# Fitting a nanobody to an anti-sigma factor antagonist

The surface this nanobody covers combines helical segments with neighbouring loops, and mixes hydrophobic side chains with charged ones. It belongs to the target, an anti-sigma factor antagonist from Gammaproteobacteria.

Target sequence: MNIEIETHNNYQVVKLYGEVDLSNSRSIKLDIIKLIKSKNNIIVDFTHLQYIDSSGMASLVEAFNEARENDTEFHIVGANGSPLQVLQLTRLNTVFNLADSVSAVSNNG

Starting nanobody: QVQLQESGGGLVQAGGSLRLSCTTSGFTSDFLIISWFRQAPGEEREFVGEIITVIDTTRYADSVKGRFTISRDNAKNTFYLQMNSLKTEDTAVYYCARARNGFYRPSRLDGYDPWGQGTQVTVSS

Predicted complex (target, then binder):
């Protein structure tokens, strides 16, 4: 399992581990969208994410669009290494709210 | 200073069309969500639609879906709201606004800065 979900204050924290690619990106997206449709605010935690490709990023963009449709918050925390570089190269770092940690989001909320 | 200016409002008969413009100044290429709002007399500002430029997507309120279209012309630093099949209930002051950064709920009005000064659209029967 590349994913763990936990509640932190008013947020559902979706922790990603290892690699996100075509083999699992759809399943991860559907889990996040289910939470969004229940009106949950989302934090996607990249802290332990080692790799993400274009299919993974597209799935997160689809989840982000779903959050906008449902008027809920969507954050990414803990981005580092290769995943951070992909966010920066695609300029998705200007679209997603990137923070250092879950506490950085919840303390400012 | 970052500024937005709407233009193109006016009086139009029901069923008609108008195109509003939102011209930007001082913007960097990385502020990336432009939204249109409208405000009828005595009402709160309501969301009309948005464009998210990095991912090239648009989204619309249900009341305008299929009738309104957001587009842009990067050479002119201008966003457009094309309004077709106008109804009398579309009468309002229309505003464009920039999201403060890459994250705010669409309905959260204090998540936008700057706002344009507004342009009046009046749809007569």
């Amino acid at each position: 399992m590349n994913i763990e979900i936990e509640t932190h204050n008013n947020y559902q924290v979706v922790k990603l581990y290892g690699e996100v690619d075509l083999s699992n990106s759809r399943s991860i997206k559907l889990d996040i969208i289910k939470l969004i449709k229940s009106k949950n605010n989302i934090i996607v935690d990249f802290t332990h994410l080692q790799y993400i490709d274009s299919s993974g990023m597209a799935s997160l963009v689809e989840a982000f669009n779903e959050a906008r449709e449902n008027d809920t918050e969507f954050h990414i925390v803990g981005a580092n290494g290769s995943p951070l570089q992909v966010l920066q190269l695609t300029r998705l770092n200007t679209v997603f709210n990137l923070a250092d940690s879950v506490s950085a989001v919840s303390n400012n909320g | 200073q970052v500024q937005l200016q709407e233009s193109g409002g006016g009086l139009v008969q029901a069923g008609g069309s108008l195109r509003l413009s939102c011209t930007t100044s001082g913007f960097t290429s990385d502020f990336l969500i432009i939204s249109w709002f409208r405000q009828a007399p005595g009402e709160e500002r309501e969301f009309v639609g948005e464009i998210i430029t990095v991912i090239d997507t648009t989204r619309y309120a249900d009341s305008v879906k299929g009738r309104f279209t957001i587009s842009r012309d990067n050479a002119k630093n201008t966003f457009y709201l094309q309004m077709n099949s106008l109804k009398t209930e579309d009468t309002a002051v229309y505003y464009c606004a920039r999201a403060r950064n890459g994250f705010y709920r669409p309905s959260r009005l204090d998540g936008y800065d700057p706002w344009g000064q507004g342009t009046q659209v009046t749809v007569s029967s």

All structures and binding effects here are computed, not measured, and may be mistaken. Numbering is sequential along each chain and follows no antibody scheme.

At the start, the binder's CDR2 sets Ile52, Val54 and Ile55 against a patch formed by target Phe64, Arg91 and Val95, while CDR3 lies along the target loop from Asp71 to Glu73. Each variant is made from, and compared with, the best design so far, called the template.

## 1. R59K and N101D

What happens to binding if we go with R59K and N101D?

Prediction: It gets much weaker.

Binder Arg59 lies against target Arg68 and forms a salt bridge with target Glu69, while binder Asn101 has no steady contact. Lysine keeps the positive charge, yet the variant cannot be placed reliably on the target, and either mutation could be responsible. The starting design remains the template.

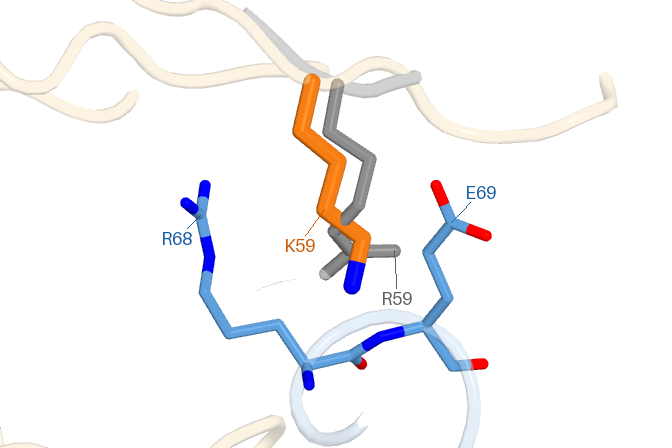
R59K beside target Arg68 and Glu69, with the old side chain in gray, the new one in orange and target residues in blue. Throughout, dashed lines are the polar contacts of just the one model drawn; the text counts only contacts that most of the models share.

## 2. I33Y and V54W

Would I33Y with V54W be a step backward for this binder?

Prediction: Yes, binding worsens sharply.

Binder Ile33 only grazes target Arg68, and binder Val54 rests on target Arg91 and Val95. With two large aromatics in their place, no dependable binding arrangement emerges. Crowding is a plausible cause, and neither mutation is kept.

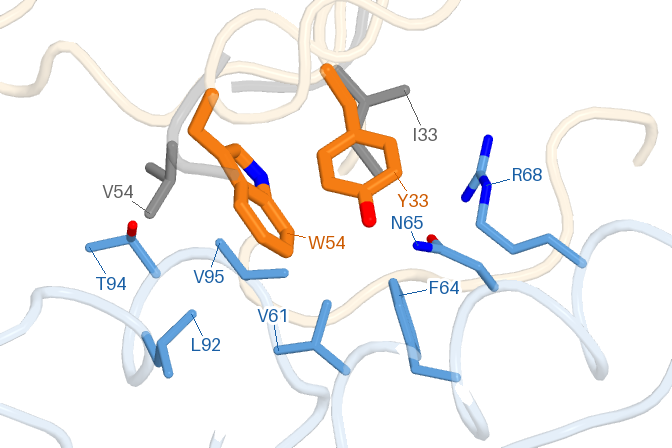
V54W and I33Y with target residues including Phe64, Arg68 and Val95.

## 3. E50R and R105Y

What verdict would you give E50R with R105Y for binding the target?

Prediction: Unfavourable; binding goes far down.

Binder Glu50 forms a salt bridge with target Arg68, and binder Arg105 lies along target Asp71, Thr72 and Glu73. The variant's placement is uncertain, but it probably suffers from facing that arginine with another, or from taking a positive charge away from an acidic loop. The template stays.

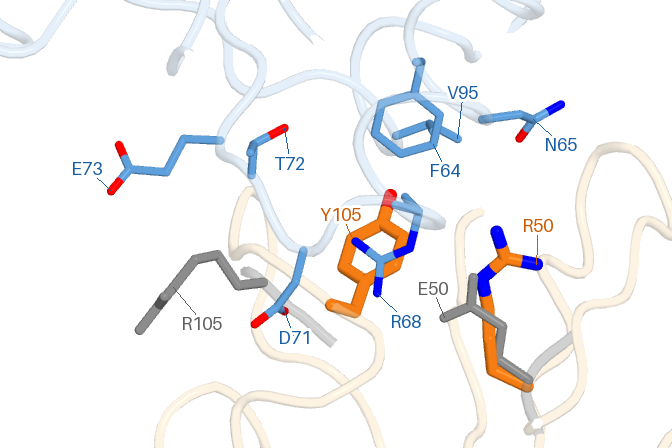
R105Y and E50R, overlaid on the template's pose, near target Arg68, Asp71 and Glu73.

## 4. S29W and S107N

Briefly: what do S29W and S107N do to binding?

Prediction: They impair it.

Binder Ser29 brushes target Arg91, whereas tryptophan finds no steady partner. Binder Asn107 keeps serine's hydrogen bonds to target Asp71 and adds packing. In CDR1, Asp30 and Phe31 gain target contacts as Leu32 leaves target Thr94. These contacts do not explain the decline, and the pair is dropped.

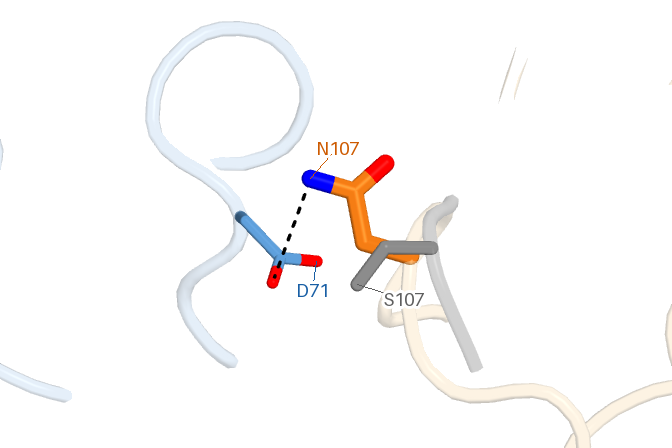
S107N beside target Asp71.

## 5. I33K and G102N

Suppose I33K and G102N were present. Would this nanobody become a poorer binder?

Prediction: Yes, a much poorer one.

Binder Ile33 and Gly102 just reach target Arg68 and Asn97, respectively. The variant yields no trustworthy complex and is set aside. Lysine may repel the target's arginine, or asparagine may fit the CDR3 loop badly.

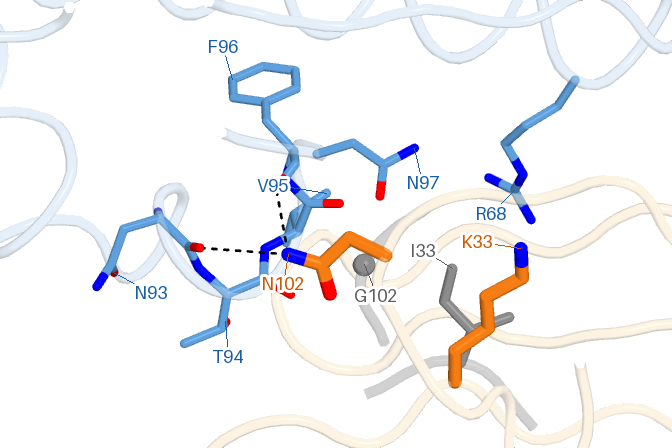
G102N and I33K with target Arg68 and the stretch from Asn93 to Asn97.

## 6. E50M and T57N

What happens to binding with E50M and T57N?

Prediction: It weakens greatly.

Methionine cannot reproduce binder Glu50's salt bridge to target Arg68, while binder Thr57 has only a glancing contact with target Asn65 to lose. The missing charge seems the likelier cause, though the variant has no reliable pose to inspect. The template is unchanged.

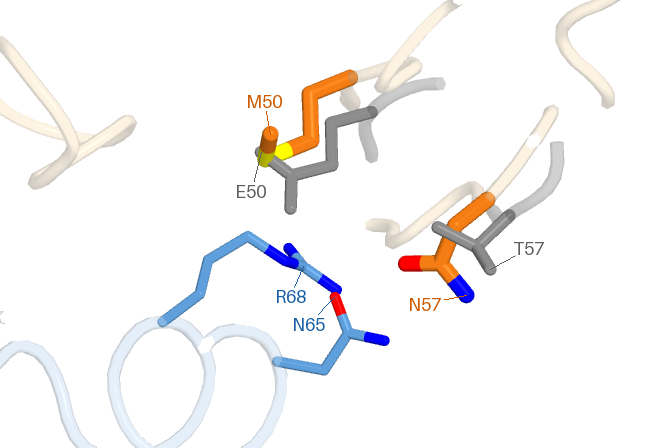
E50M and T57N near target Asn65 and Arg68.

## 7. E50T and F103R

Would E50T with F103R be a step backward?

Prediction: Yes, a long one.

Threonine also removes the acidic partner of target Arg68. Arginine puts a charge where binder Phe103 skims target Phe74, Val95 and Asn97. Either could explain why the variant finds no convincing position, and neither carries forward.

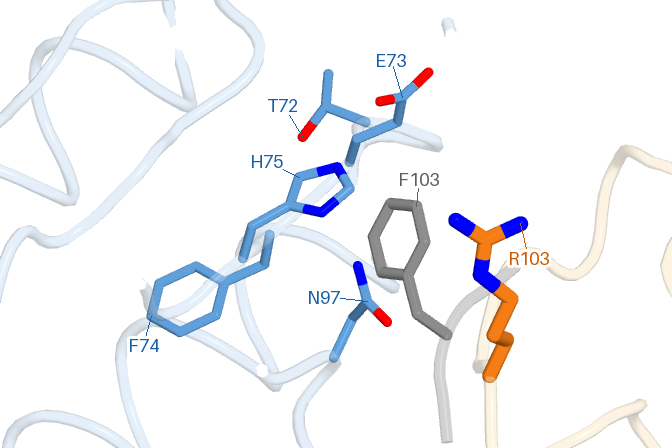
F103R, overlaid on the template's pose, near target Phe74, His75 and Asn97.

## 8. I33E and E50T

What is your verdict on I33E with E50T?

Prediction: Unfavourable; binding drops steeply.

This pair moves a negative charge from binder position 50 to position 33, which is only marginally in contact with target Arg68. No well-defined complex results, suggesting that the new glutamate cannot stand in for the original salt bridge. The template holds.

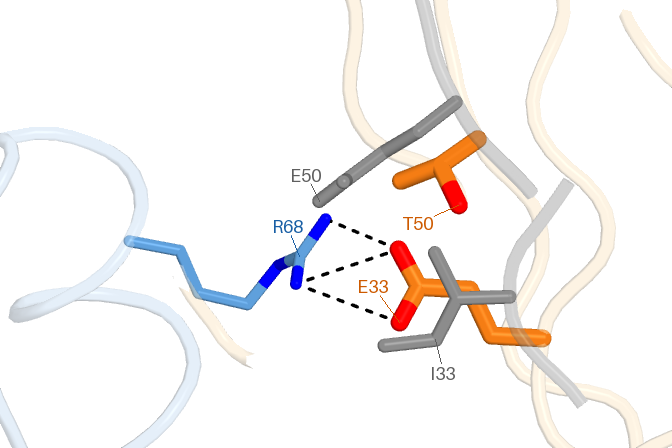
E50T and I33E around target Arg68.

## 9. R59E and F103N

In short, how do R59E and F103N affect binding?

Prediction: They impair it severely.

Reversing binder Arg59's charge could turn its attraction to target Glu69 into repulsion, while asparagine replaces the binder ring near target Phe74. The new contacts are too uncertain to read, and both mutations are discarded.

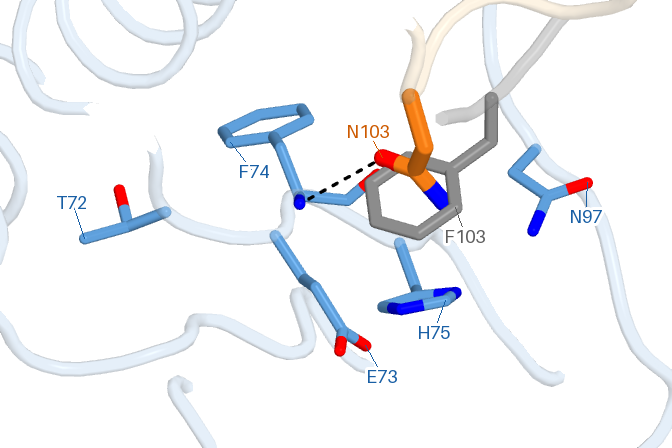
F103N near target Phe74, His75 and Asn97.

## 10. P106E

Suppose P106E were present. Would binding be poorer?

Prediction: Yes, far poorer.

Binder Pro106 nestles against target Arg68 and Asp71, and this mutation alone leaves the binder without a credible pose. Glutamate probably loosens the loop and brings a negative charge too near the target's aspartate. Proline stays.

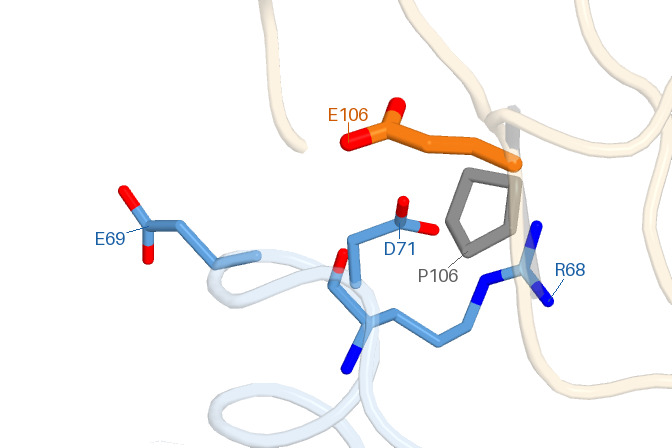
P106E beside target Arg68, Glu69 and Asp71.

## 11. Y104G and R105S

What happens to binding if we choose Y104G and R105S?

Prediction: Nothing really; it is roughly unchanged.

Binder position 104 loses its backbone hydrogen bond to target Arg68. Binder Ser105 gives up arginine's packing on target Glu73 but hydrogen-bonds to target Asp71, and binder Arg108 picks up a salt bridge with that glutamate. Gains may offset losses, and the template is retained.

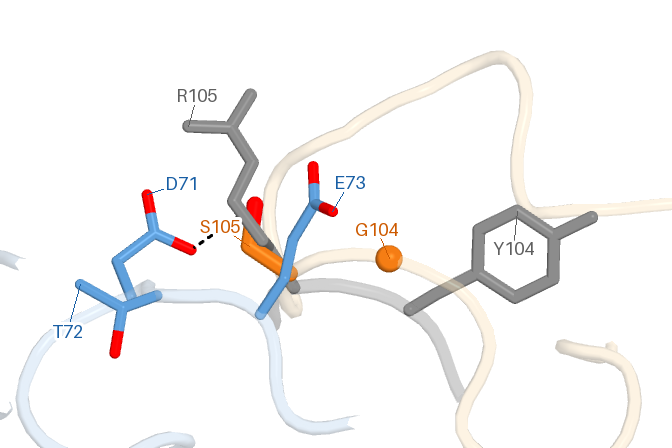
R105S and Y104G along target Asp71, Thr72 and Glu73.

## 12. G102P and F103G

Would G102P with F103G be a step backward for this binder?

Prediction: No, a large step forward.

The old residues hardly engage the target. Now binder Pro102 sits against target Phe64, Val95 and Asn97, and its backbone hydrogen-bonds to target Arg68. Binder Gly103 forms a backbone-to-backbone hydrogen bond with Phe74 in a target strand, and binder Asn101 settles against target Asn97.

Proline may stiffen the loop while glycine lets the main chain approach the strand, though their shares cannot be separated. This variant becomes the template.

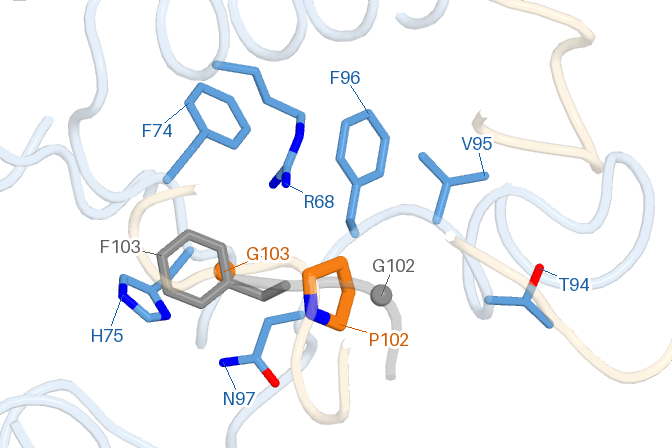
G102P and F103G with target Arg68, Phe74, Val95 and Asn97.

## 13. E50V and Y104L

What verdict would you give E50V with Y104L?

Prediction: Unfavourable; binding goes down.

Binder Val50 loses glutamate's packing and salt bridge with target Arg68, and binder Arg59 loses a hydrogen bond to that residue's backbone. Binder Leu104 only brushes target His75, where tyrosine rests in the template. The lost charge pair is a likely cost, although this variant alone cannot assign blame. It is not adopted.

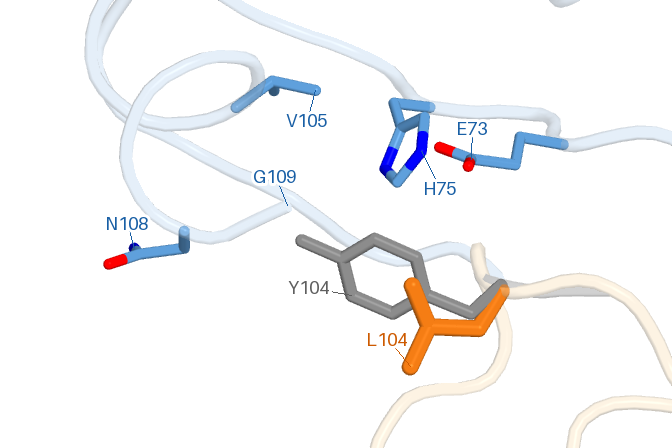
Y104L near target Glu73, His75 and Gly109.

## 14. T57M and N101D

Briefly: what do T57M and N101D mean for binding?

Prediction: They impair it.

Binder Met57 gains packing against target Asn65. However, binder Asp101 loses asparagine's hydrogen bond and packing with target Asn97, and binder Pro102 comes away from target Phe64. The losses apparently outweigh the gain, so the template stands.

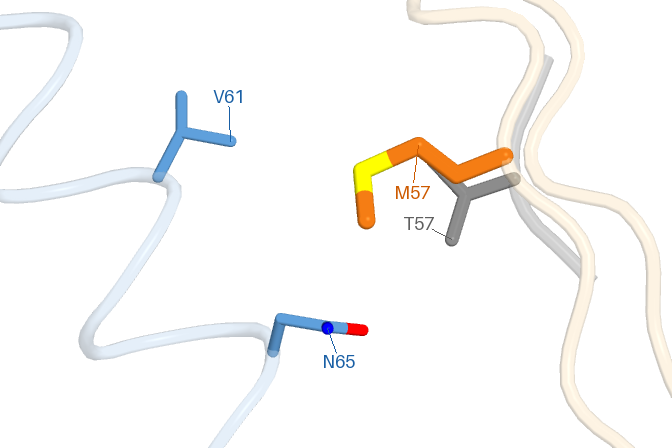
T57M beside target Val61 and Asn65.

## 15. G103A

Suppose G103A were present. Would this nanobody bind less well?

Prediction: Yes, it becomes a poorer binder.

Binder Ala103 keeps the backbone bond to target Phe74 and adds contact with target His75, so the contacts alone do not explain the result. The loop may need a backbone shape or a close approach that comes most easily to glycine, which is kept.

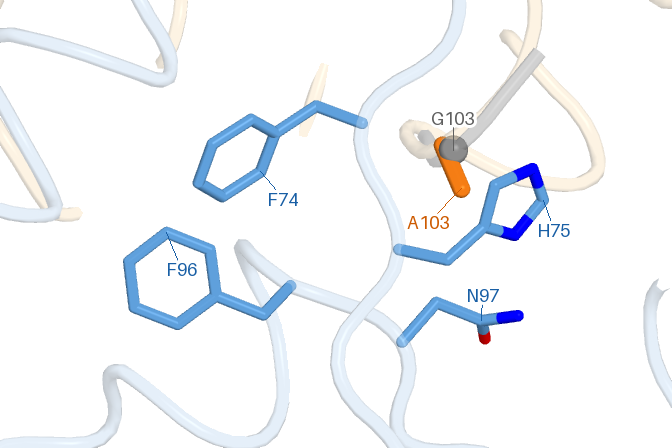
G103A with target Phe74, His75, Phe96 and Asn97.

## 16. Y104L

What happens to binding if we go with Y104L alone?

Prediction: It improves.

Leucine trades tyrosine's packing against target His75 for light contact with target Arg68, Glu73 and His75. Binder Arg108 gains a hydrogen bond to the backbone of target Gly109, so the smaller side chain may let CDR3 settle more comfortably. Y104L joins the template.

Variant 13 differs from this one only by E50V, which pins its predicted decline on replacing binder Glu50.

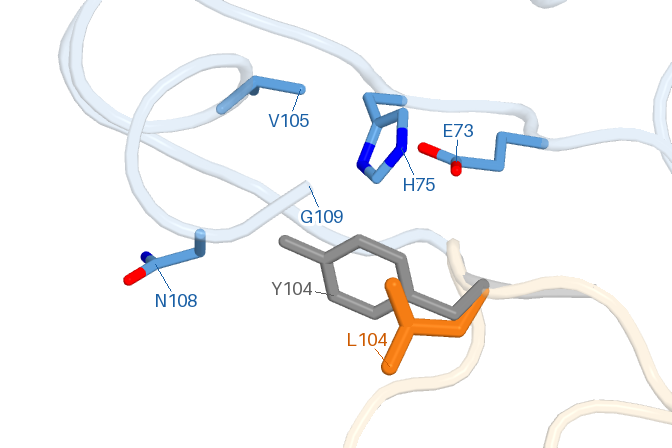
Y104L with target Glu73, His75 and Gly109.

## 17. F31S and V54L

Would F31S with V54L be a step backward?

Prediction: No, a step forward.

Binder Phe31 has no steady partner, whereas serine hydrogen-bonds to target Thr94. Binder Leu54 covers target Arg91 and Val95 as valine does, perhaps more snugly. Either mutation may compensate for the packing lost by binder Leu32 on target Thr94 and Val95, and by binder Asn101 on target Asn97. Both enter the template.

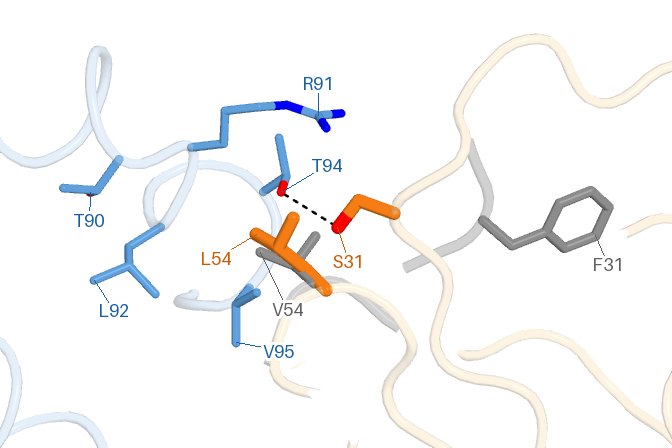
V54L and F31S near target Arg91, Thr94 and Val95.

## 18. S31W and L104F

How would you judge S31W with L104F for binding the target?

Prediction: Unfavourable; binding falls a long way.

Binder Trp31 loses serine's hydrogen bond to target Thr94, and binder Asp30 loses its salt bridge with target Arg91. Binder Phe104 presses on target His75 where leucine only skims it, while binder Gly103's backbone bond to that histidine disappears. Bulk at either site may displace polar contacts, despite added packing by binder Asn101 and Pro102. Neither mutation is kept.

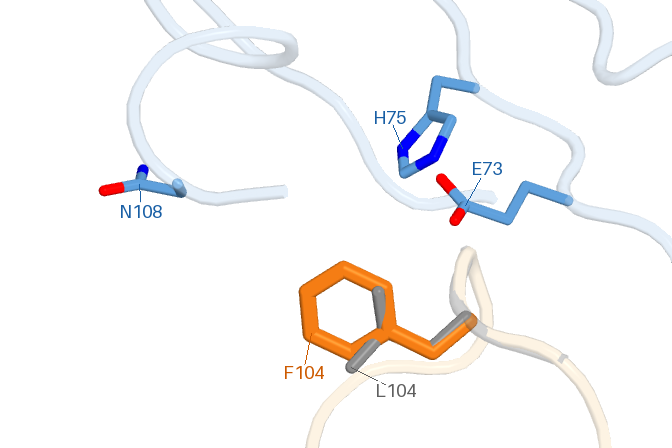
L104F beside target Glu73, His75 and Asn108.

## 19. L54V and G103Y

In short, what do L54V and G103Y do to binding?

Prediction: They impair it greatly.

Binder Val54 still meets target Arg91 and Val95. Binder Tyr103 keeps the backbone bond to target Phe74 and leans on target His75 and Asn97, but loses the backbone bond to that histidine. Binder Ile52, Ile55 and Pro102 lose packing with target Phe64, Val95 and Asn97, respectively. Given G103A, tyrosine is the stronger suspect, though L54V may contribute. The template stays.

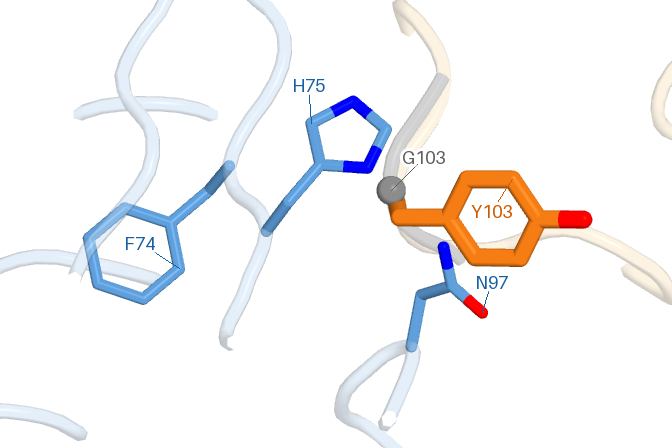
G103Y with target Phe74, His75 and Asn97.

## What this target wants from a binder

The best design overall is variant 17, carrying F31S, V54L, G102P, F103G and Y104L. It is predicted to bind far better than the start, with a confidently modelled interface.

Final sequence: QVQLQESGGGLVQAGGSLRLSCTTSGFTSDSLIISWFRQAPGEEREFVGEIITLIDTTRYADSVKGRFTISRDNAKNTFYLQMNSLKTEDTAVYYCARARNPGLRPSRLDGYDPWGQGTQVTVSS

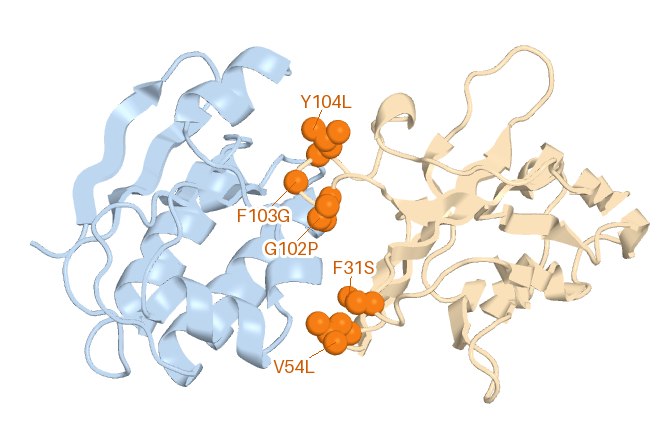
The whole final complex, with the target in pale blue, the binder in pale orange and side chains that differ from the start as orange spheres.

The predictions favour an acidic partner for target Arg68, supplied by binder Glu50, and every variant replacing it fares worse. Binder Arg59 and Lys65 pair with target Glu69. Aliphatic side chains at binder positions 52, 54 and 55 cover target Phe64, Arg91 and Val95, while binder Asp30 and the small, polar Ser31 engage target Arg91 and Thr94.

In the binder's CDR3, the predictions favour Pro102 followed by Gly103, which bonds through its backbone to the target strand at Phe74 and His75, and then leucine over tyrosine at position 104. Binder Arg105, Pro106 and Ser107 surround target Asp71. The arginine appears replaceable, at least by serine alongside Y104G, whereas turning the proline into glutamate is very costly.

The changes to avoid, on these predictions, are removing the charge at binder position 50, adding a side chain at 103 and putting an acid at 106. Large aromatics at binder positions 31 and 54 also look risky, though they are tested only in paired mutations. On this surface, a close backbone fit and well-placed polar partners appear to matter more than extra bulk.